# Side-chain substitutions in a minibinder against a DNA end protector protein

The target was the DNA end protector protein from Candidatus Pacearchaeota archaeon.

Target sequence: MATIFDNLKQAGQNAIAWLRQNAAKLSSVTPTELMRDADNKTNNMQMGKMYMFHYDPKHKTKLPYYDTFPLVIPIEKYSDGFLGLNMHYLAPKLRLNLLEGLMTITNNKSMNENTRMMVTYNMLNSTKKHRYFKPTLKRYLATHVQSQFLNIKADEWETAIFLPVEQFVKKNKKAVWKLSEELLS

Starting binder sequence: MVFFELFKKVMKKFDKYSKKFKYLSADEVVVFFKSFQEKSLDILEEEFEKNKLSKEQKKEFLEFFDDIIGILKNAYKNQAEKKEEKKEK

This is the structural model for those sequences.
Amino acid sequence: MATIFDNLKQAGQNAIAWLRQNAAKLSSVTPTELMRDADNKTNNMQMGKMYMFHYDPKHKTKLPYYDTFPLVIPIEKYSDGFLGLNMHYLAPKLRLNLLEGLMTITNNKSMNENTRMMVTYNMLNSTKKHRYFKPTLKRYLATHVQSQFLNIKADEWETAIFLPVEQFVKKNKKAVWKLSEELLS
Amino acid sequence: MVFFELFKKVMKKFDKYSKKFKYLSADEVVVFFKSFQEKSLDILEEEFEKNKLSKEQKKEFLEFFDDIIGILKNAYKNQAEKKEEKKEK
């Protein structure tokens, strides 16, 4: 049975044109439909992979806005949770540019497994010190995760960043993206 | 946002050379990354002018670029050194 990701894989070279051609199909995708994929759910995330999950922030009454269905690349694990890059805080074109840079590393066949792991870890760790990643850098508490983690396979990353499943509260996604871009200017 | 566009361009340029790293010695890796960094700066300066980046924006990107180059250089140098150690056995 074809998944939404199977139907969307051919957009790599001209993602904007592909996105326009598939807008109706993309607009029908919901978090509930995505989370029905039993084969790709896990309780154990790995640093540097990509996940979607339901999340209920602990201090949400104090937050100016937040996302309740994050799309996260975890970069550091703690005893009570994890730190990750939530791609939903960037407009889709910015997500694509960042991802294409990162995928040159993660898909590189000249690296053996140990080299790829070292590069991935050091690259992700370096994002903490560069302000360009600040809009995406979010801390998550494990006790406030409301679902298993849906693992997004590497060949599905370009599709996942265009799924319109952002669940922002207190501000809409366009307002969030504008604020993120102001931090990056 | 220009930062992520520049990141993508640099990484795509790097990727064009990635096949060669299987065959490079550790010393050749170091020489490659020195040359790659110098050539990439020429391209980056053109992009900085084209996009009218401020002095601070240029500095911030170059700090990130230095980190990226350092990470890649050290990883490939280590990979080459381990291959050389295996051949000596």

All structures were computer models, and effects on binding were predicted from them rather than measured.

## Design 1: F4L/F7Y

The starting binder served as the first template, and two phenylalanines in its helix 1 were replaced. F4 had rested against target L90, L94, N97, L98 and L184, and F7 against target L98, G101 and L102.

The pair was expected to reduce affinity. L4 only grazed the target, and Y7 retained just G101. A smaller side chain and an added hydroxyl may each have suited this leucine-rich surface poorly.

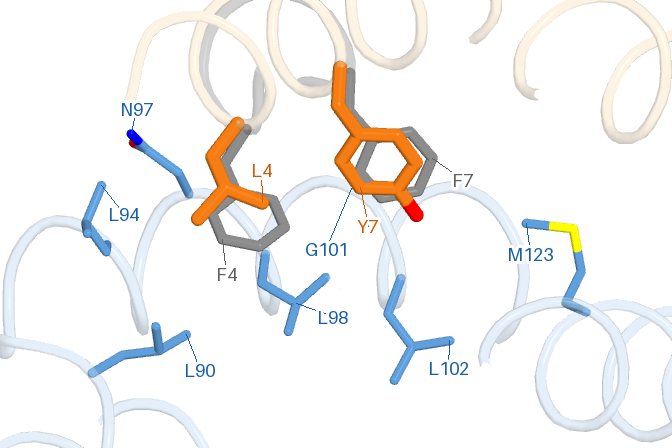
F4L/F7Y near target L94, L98, G101 and L102, with old side chains gray, new ones orange and target residues blue. In every panel, a dashed line is a polar contact in that particular model; the text follows the consensus of the predictions, so the two can differ.

## Design 2: F3L/Q79W

Binder F3, in helix 1, had contacted target Y132 and F133. Q79, in helix 3, had hydrogen-bonded to target T115 and the backbone of S110 and N112.

Substituting leucine and tryptophan was expected to reduce affinity greatly. The complex could not be modelled reliably, so no contacts were available to explain the loss.

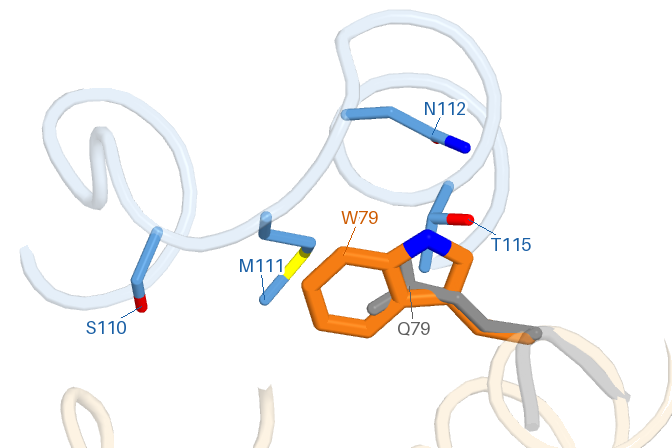
Q79W beside target S110, M111, N112 and T115.

## Design 3: M11Q/E60W

Binder M11, in helix 1, had covered target G101, T104 and I105. E60, in helix 3, had formed a salt bridge with target R131 and a hydrogen bond with Y132.

Lower affinity was predicted. Q11 lost G101, W60 touched both partners without the polar bonds, and binder F3 and F7 gave up some packing. Poorer hydrophobic burial along helix 1 may have contributed.

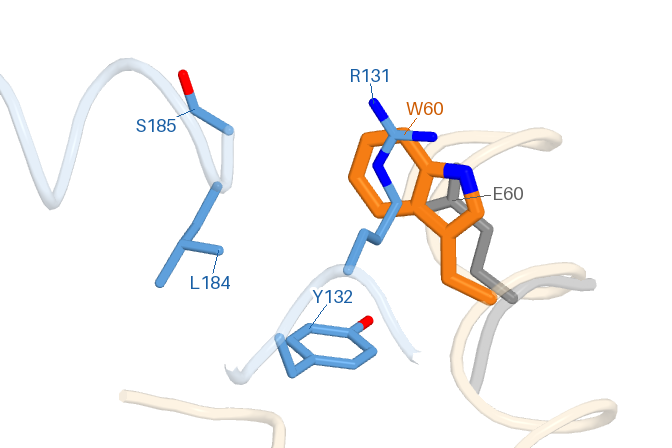
E60W with target R131, Y132 and S185.

## Design 4: F64Y/I71T

Both substitutions put hydroxyl groups into binder helix 3, where F64 had met target H130 and F133, and I71 had spanned target V119, N122 and M123.

Expected affinity fell sharply. Y64 kept its neighbours, whereas T71 reached only V119. Lost packing at 71 or the cost of burying a hydroxyl at 64 could have been responsible.

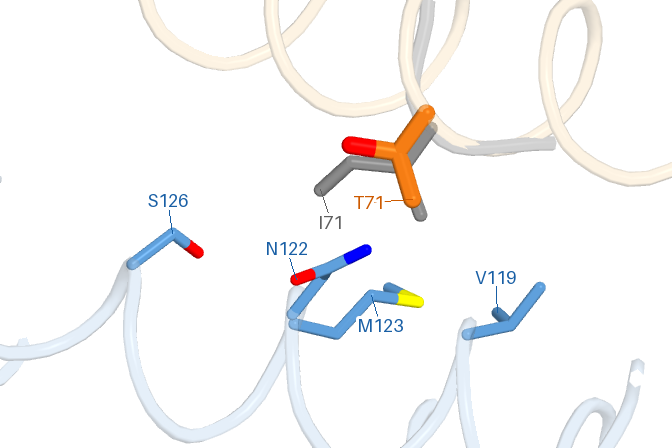
I71T facing target V119, N122 and M123.

## Design 5: F4L/K12Y

Leucine again replaced binder F4 among the target's leucines, while tyrosine replaced K12, a helix 1 residue that had paired with target E100.

This design was expected to reduce affinity. L4 held only L94 and L98, and Y12 found no lasting partner. Both designs containing F4L thus suggested that leucine was too small, although the lost salt bridge may also have mattered.

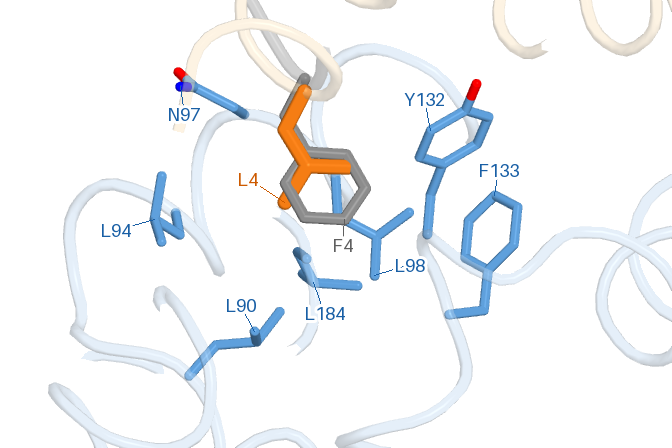
F4L among target L90, L94, L98 and L184.

## Design 6: K8R/K87A

Binder K8, in helix 1, had made a hydrogen bond to target N97 and a salt bridge to E100. K87, near the binder's C terminus, had no stable target contact.

Predicted affinity was essentially unchanged, and the template was retained. R8 reproduced the lysine's interactions, consistent with its conserved positive charge, and A87 remained unengaged.

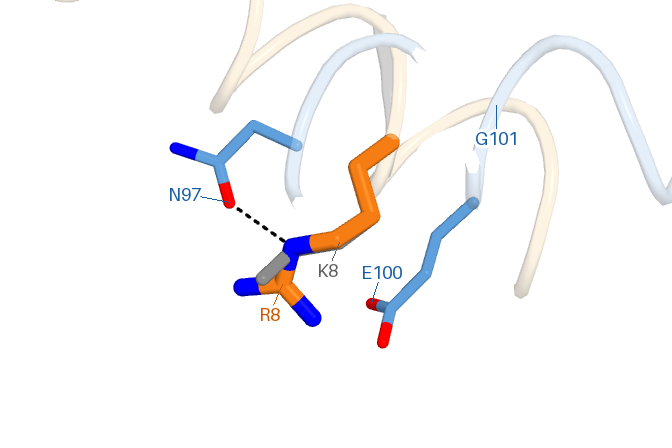
K8R beside target N97 and E100.

## Design 7: E60H/Q79M

Histidine replaced binder E60, the partner of target R131 and Y132. Methionine replaced Q79, which had bonded to target S110, N112 and T115.

The pair was expected to leave affinity about the same and was not adopted. The polar bonds disappeared, but H60 still lay against R131 and Y132, and M79 against target M111 and T115. This packing may have compensated, along with new contacts from binder F7 to target M123 and binder Q57 to target Y132.

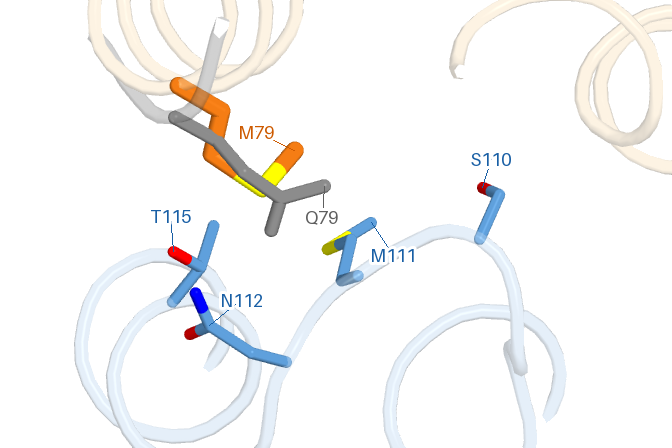
Q79M with target S110, M111, N112 and T115.

## Design 8: I68F/Q79Y

Two aromatic rings entered binder helix 3, where I68 had touched target M123 and Q79 had engaged the target's S110–N112 loop and T115.

A large reduction in affinity was predicted. F68 added target I105, while Y79 kept the bond to S110 but lost N112 and T115. Binder E60 also lost its hydrogen bond to target Y132, suggesting that the added bulk shifted the helix.

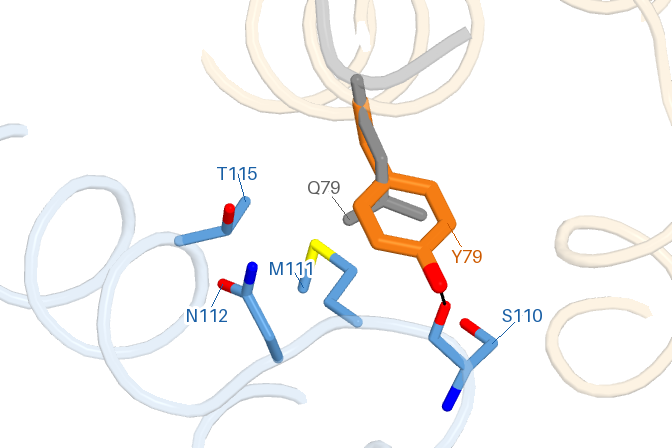
Q79Y near target S110, M111, N112 and T115.

## Design 9: E5D/E63D

Two peripheral binder glutamates were shortened. E5 had brushed target K93 and N97, and E63 had brushed target H130.

Little change in affinity was expected, and the template stood. D5 gained a hydrogen bond to N97, while D63 remained marginal. A bond at the rim competes with water and probably added little.

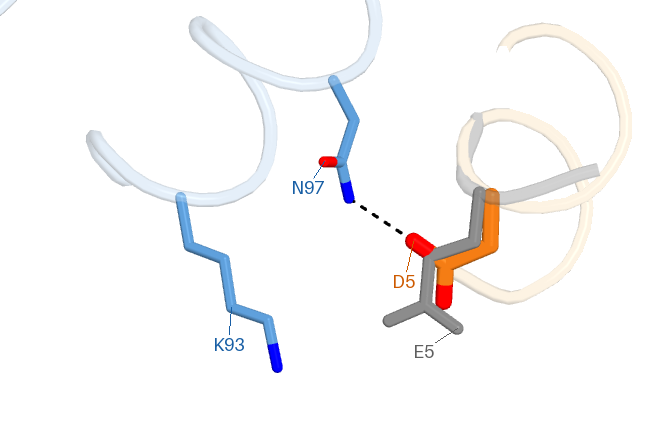
E5D beside target K93 and N97.

## Design 10: Q57E/N78Q

In binder helix 3, Q57 had lightly touched target Y132 and S185, and N78 had leaned on target M118.

These substitutions had no appreciable effect on predicted affinity and were set aside. E57 approached target R131 without forming a salt bridge, and Q78 kept M118, so the interface apparently changed little.

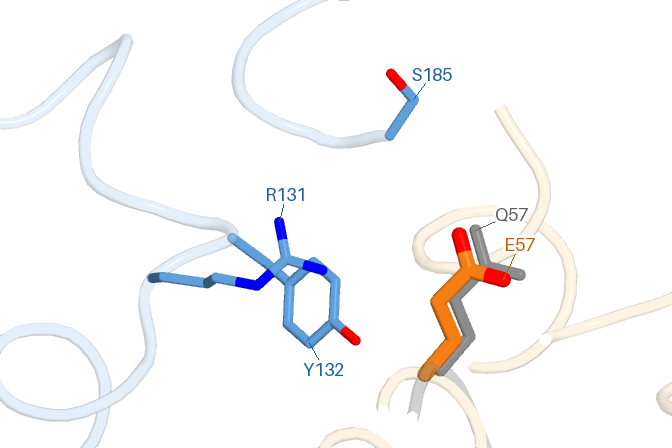
Q57E near target R131, Y132 and S185.

## Design 11: M1S/D15Q

The binder's N-terminal M1 had contacted target L94, and D15, in helix 1, had rested on target T104.

Together, the substitutions were expected to enhance affinity, and this design became the template. S1 made a backbone hydrogen bond to target E181 and touched L184, while Q15 kept T104. Either the new terminal anchor or removal of a charge against T104 could have helped.

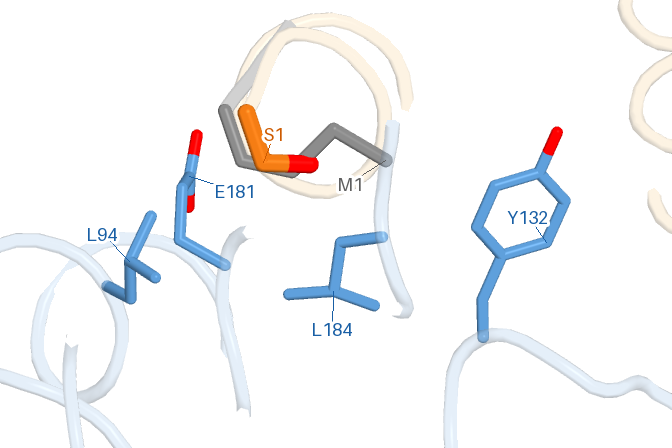
M1S with target L94, E181 and L184.

## Design 12: F3L/I71M

In the new template, leucine replaced binder F3 against target Y132 and F133, and methionine replaced I71 against target V119, N122 and M123.

The combination was expected to reduce affinity markedly. L3 lost F133, M71 lost V119, and hydrogen bonds from binder S1 and E60 vanished. The aromatic ring and branched isoleucine probably fitted better, although their contributions could not be separated.

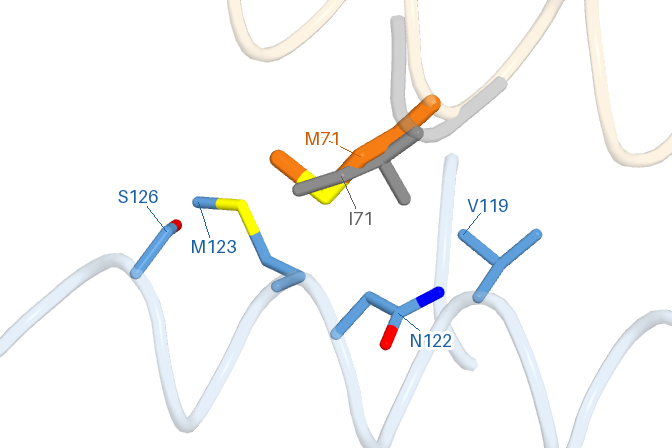
I71M facing target V119, N122 and M123.

## Design 13: E60D/Q79T

Both binder side chains were shortened. E60 had reached target R131 and Y132, and Q79 had reached target S110, N112 and T115.

Predicted affinity declined. D60 preserved the salt bridge but lost the hydrogen bond to Y132, and T79 scarcely reached T115. Since E60H/Q79M had been tolerated without polar bonds, insufficient reach seemed the likelier cause.

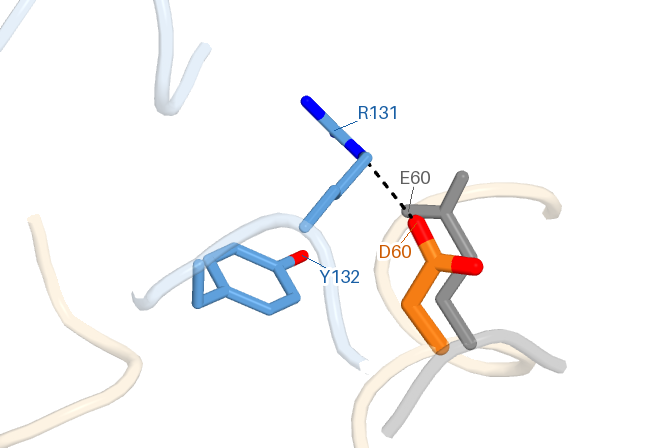
E60D beside target R131 and Y132.

## Design 14: K8R/A75G

Arginine again replaced binder K8, the partner of target N97 and E100. Glycine replaced A75, which had pressed against target M118 from helix 3.

Enhanced affinity was predicted, and both substitutions entered the template. R8 kept the salt bridge but not the hydrogen bond to N97. G75 skimmed target T115 and V119, and binder Q79 gained target M111. The earlier neutral result with K8R/K87A pointed tentatively to glycine, which may have let the helix settle closer.

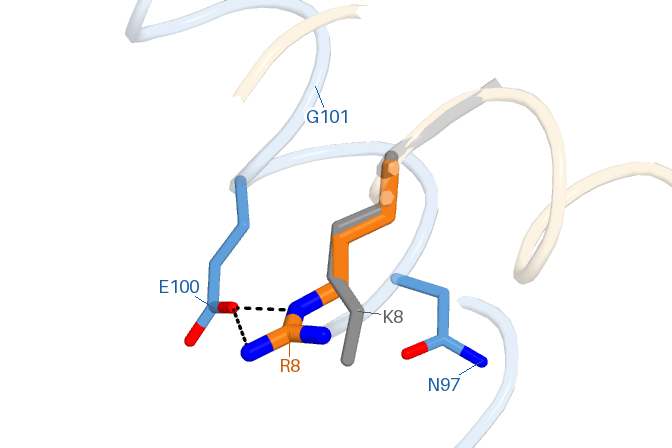
K8R near target N97, E100 and G101.

## Design 15: F7N/D67L

Binder F7 had covered target L98, G101 and L102. D67, in helix 3, had formed a salt bridge with target K129 and a hydrogen bond with H130.

Reversing the polarity of both sites was expected to reduce affinity severely. N7 made no persistent contact, L67 touched only target S126, and binder M11 lost target G101. Each replacement probably mismatched the chemistry opposite it.

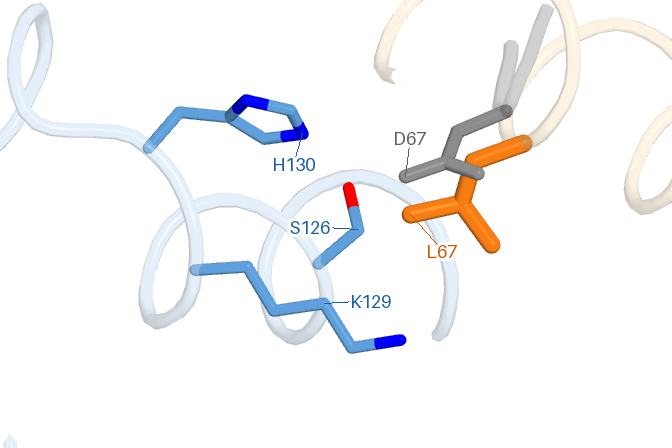
D67L with target S126, K129 and H130.

## Design 16: K22P/Q37R

Binder K22, in helix 1, had made glancing contact with target S110, while Q37, in helix 2, had no regular target partner.

Affinity was expected to stay much the same, and neither substitution was kept. P22 settled against S110, binder F4 gained contact with target N97, and R37 remained free. These adjustments were presumably too minor to matter.

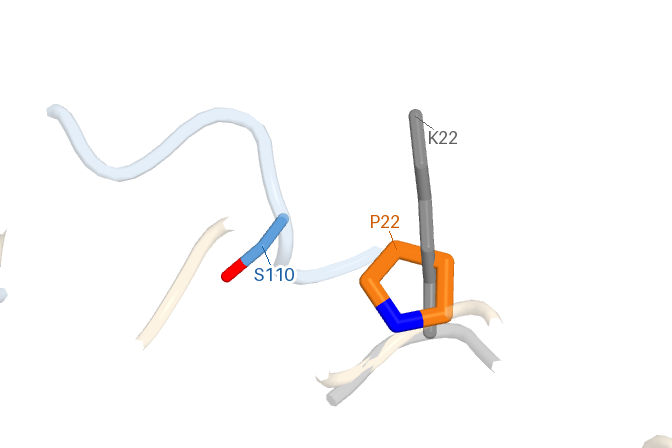
K22P beside target S110.

## The final design: M1S/K8R/D15Q/A75G

Design 14 was the best overall. Its interface was modelled with confidence, and its substitutions were expected to enhance affinity greatly over the starting binder.

Final sequence: SVFFELFRKVMKKFQKYSKKFKYLSADEVVVFFKSFQEKSLDILEEEFEKNKLSKEQKKEFLEFFDDIIGILKNGYKNQAEKKEEKKEK

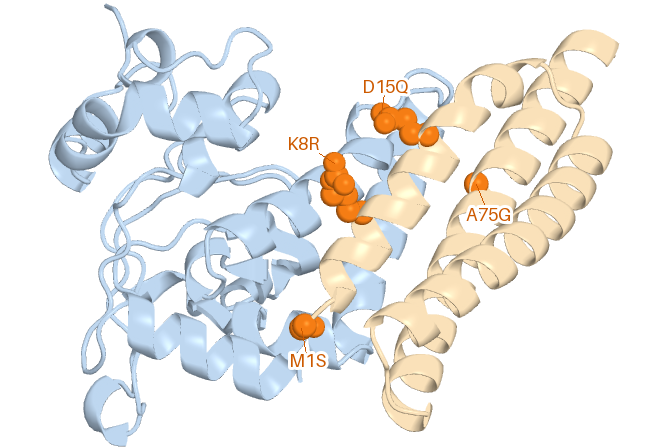
The final complex, with the target pale blue, the binder pale orange and M1S/K8R/D15Q/A75G as orange spheres.

## What the predictions favored

Because substitutions came in pairs, preferences at single positions remained inferences. On binder helix 1, the predictions favored large nonpolar side chains: F3 against target Y132 and F133, F4 and F7 on the target's leucine patch, and M11 against target I105. On helix 3, they favored F64 against target H130 and F133, with branched I68 and I71 along target V119–M123.

Around this core, they favored a positive residue at binder position 8 opposite target E100, and binder D67 opposite target K129 and H130. Binder positions 60 and 79 appeared to need reach without excess bulk, accepting glutamate with glutamine or histidine with methionine. The predicted gains came from S1 with Q15, and R8 with G75.

The changes to avoid were smaller or more polar core residues, aromatic bulk at binder positions 68 and 79, tryptophan at 60, and shortening of 60 and 79 together. Conservative substitutions at weakly contacting rim positions made little predicted difference.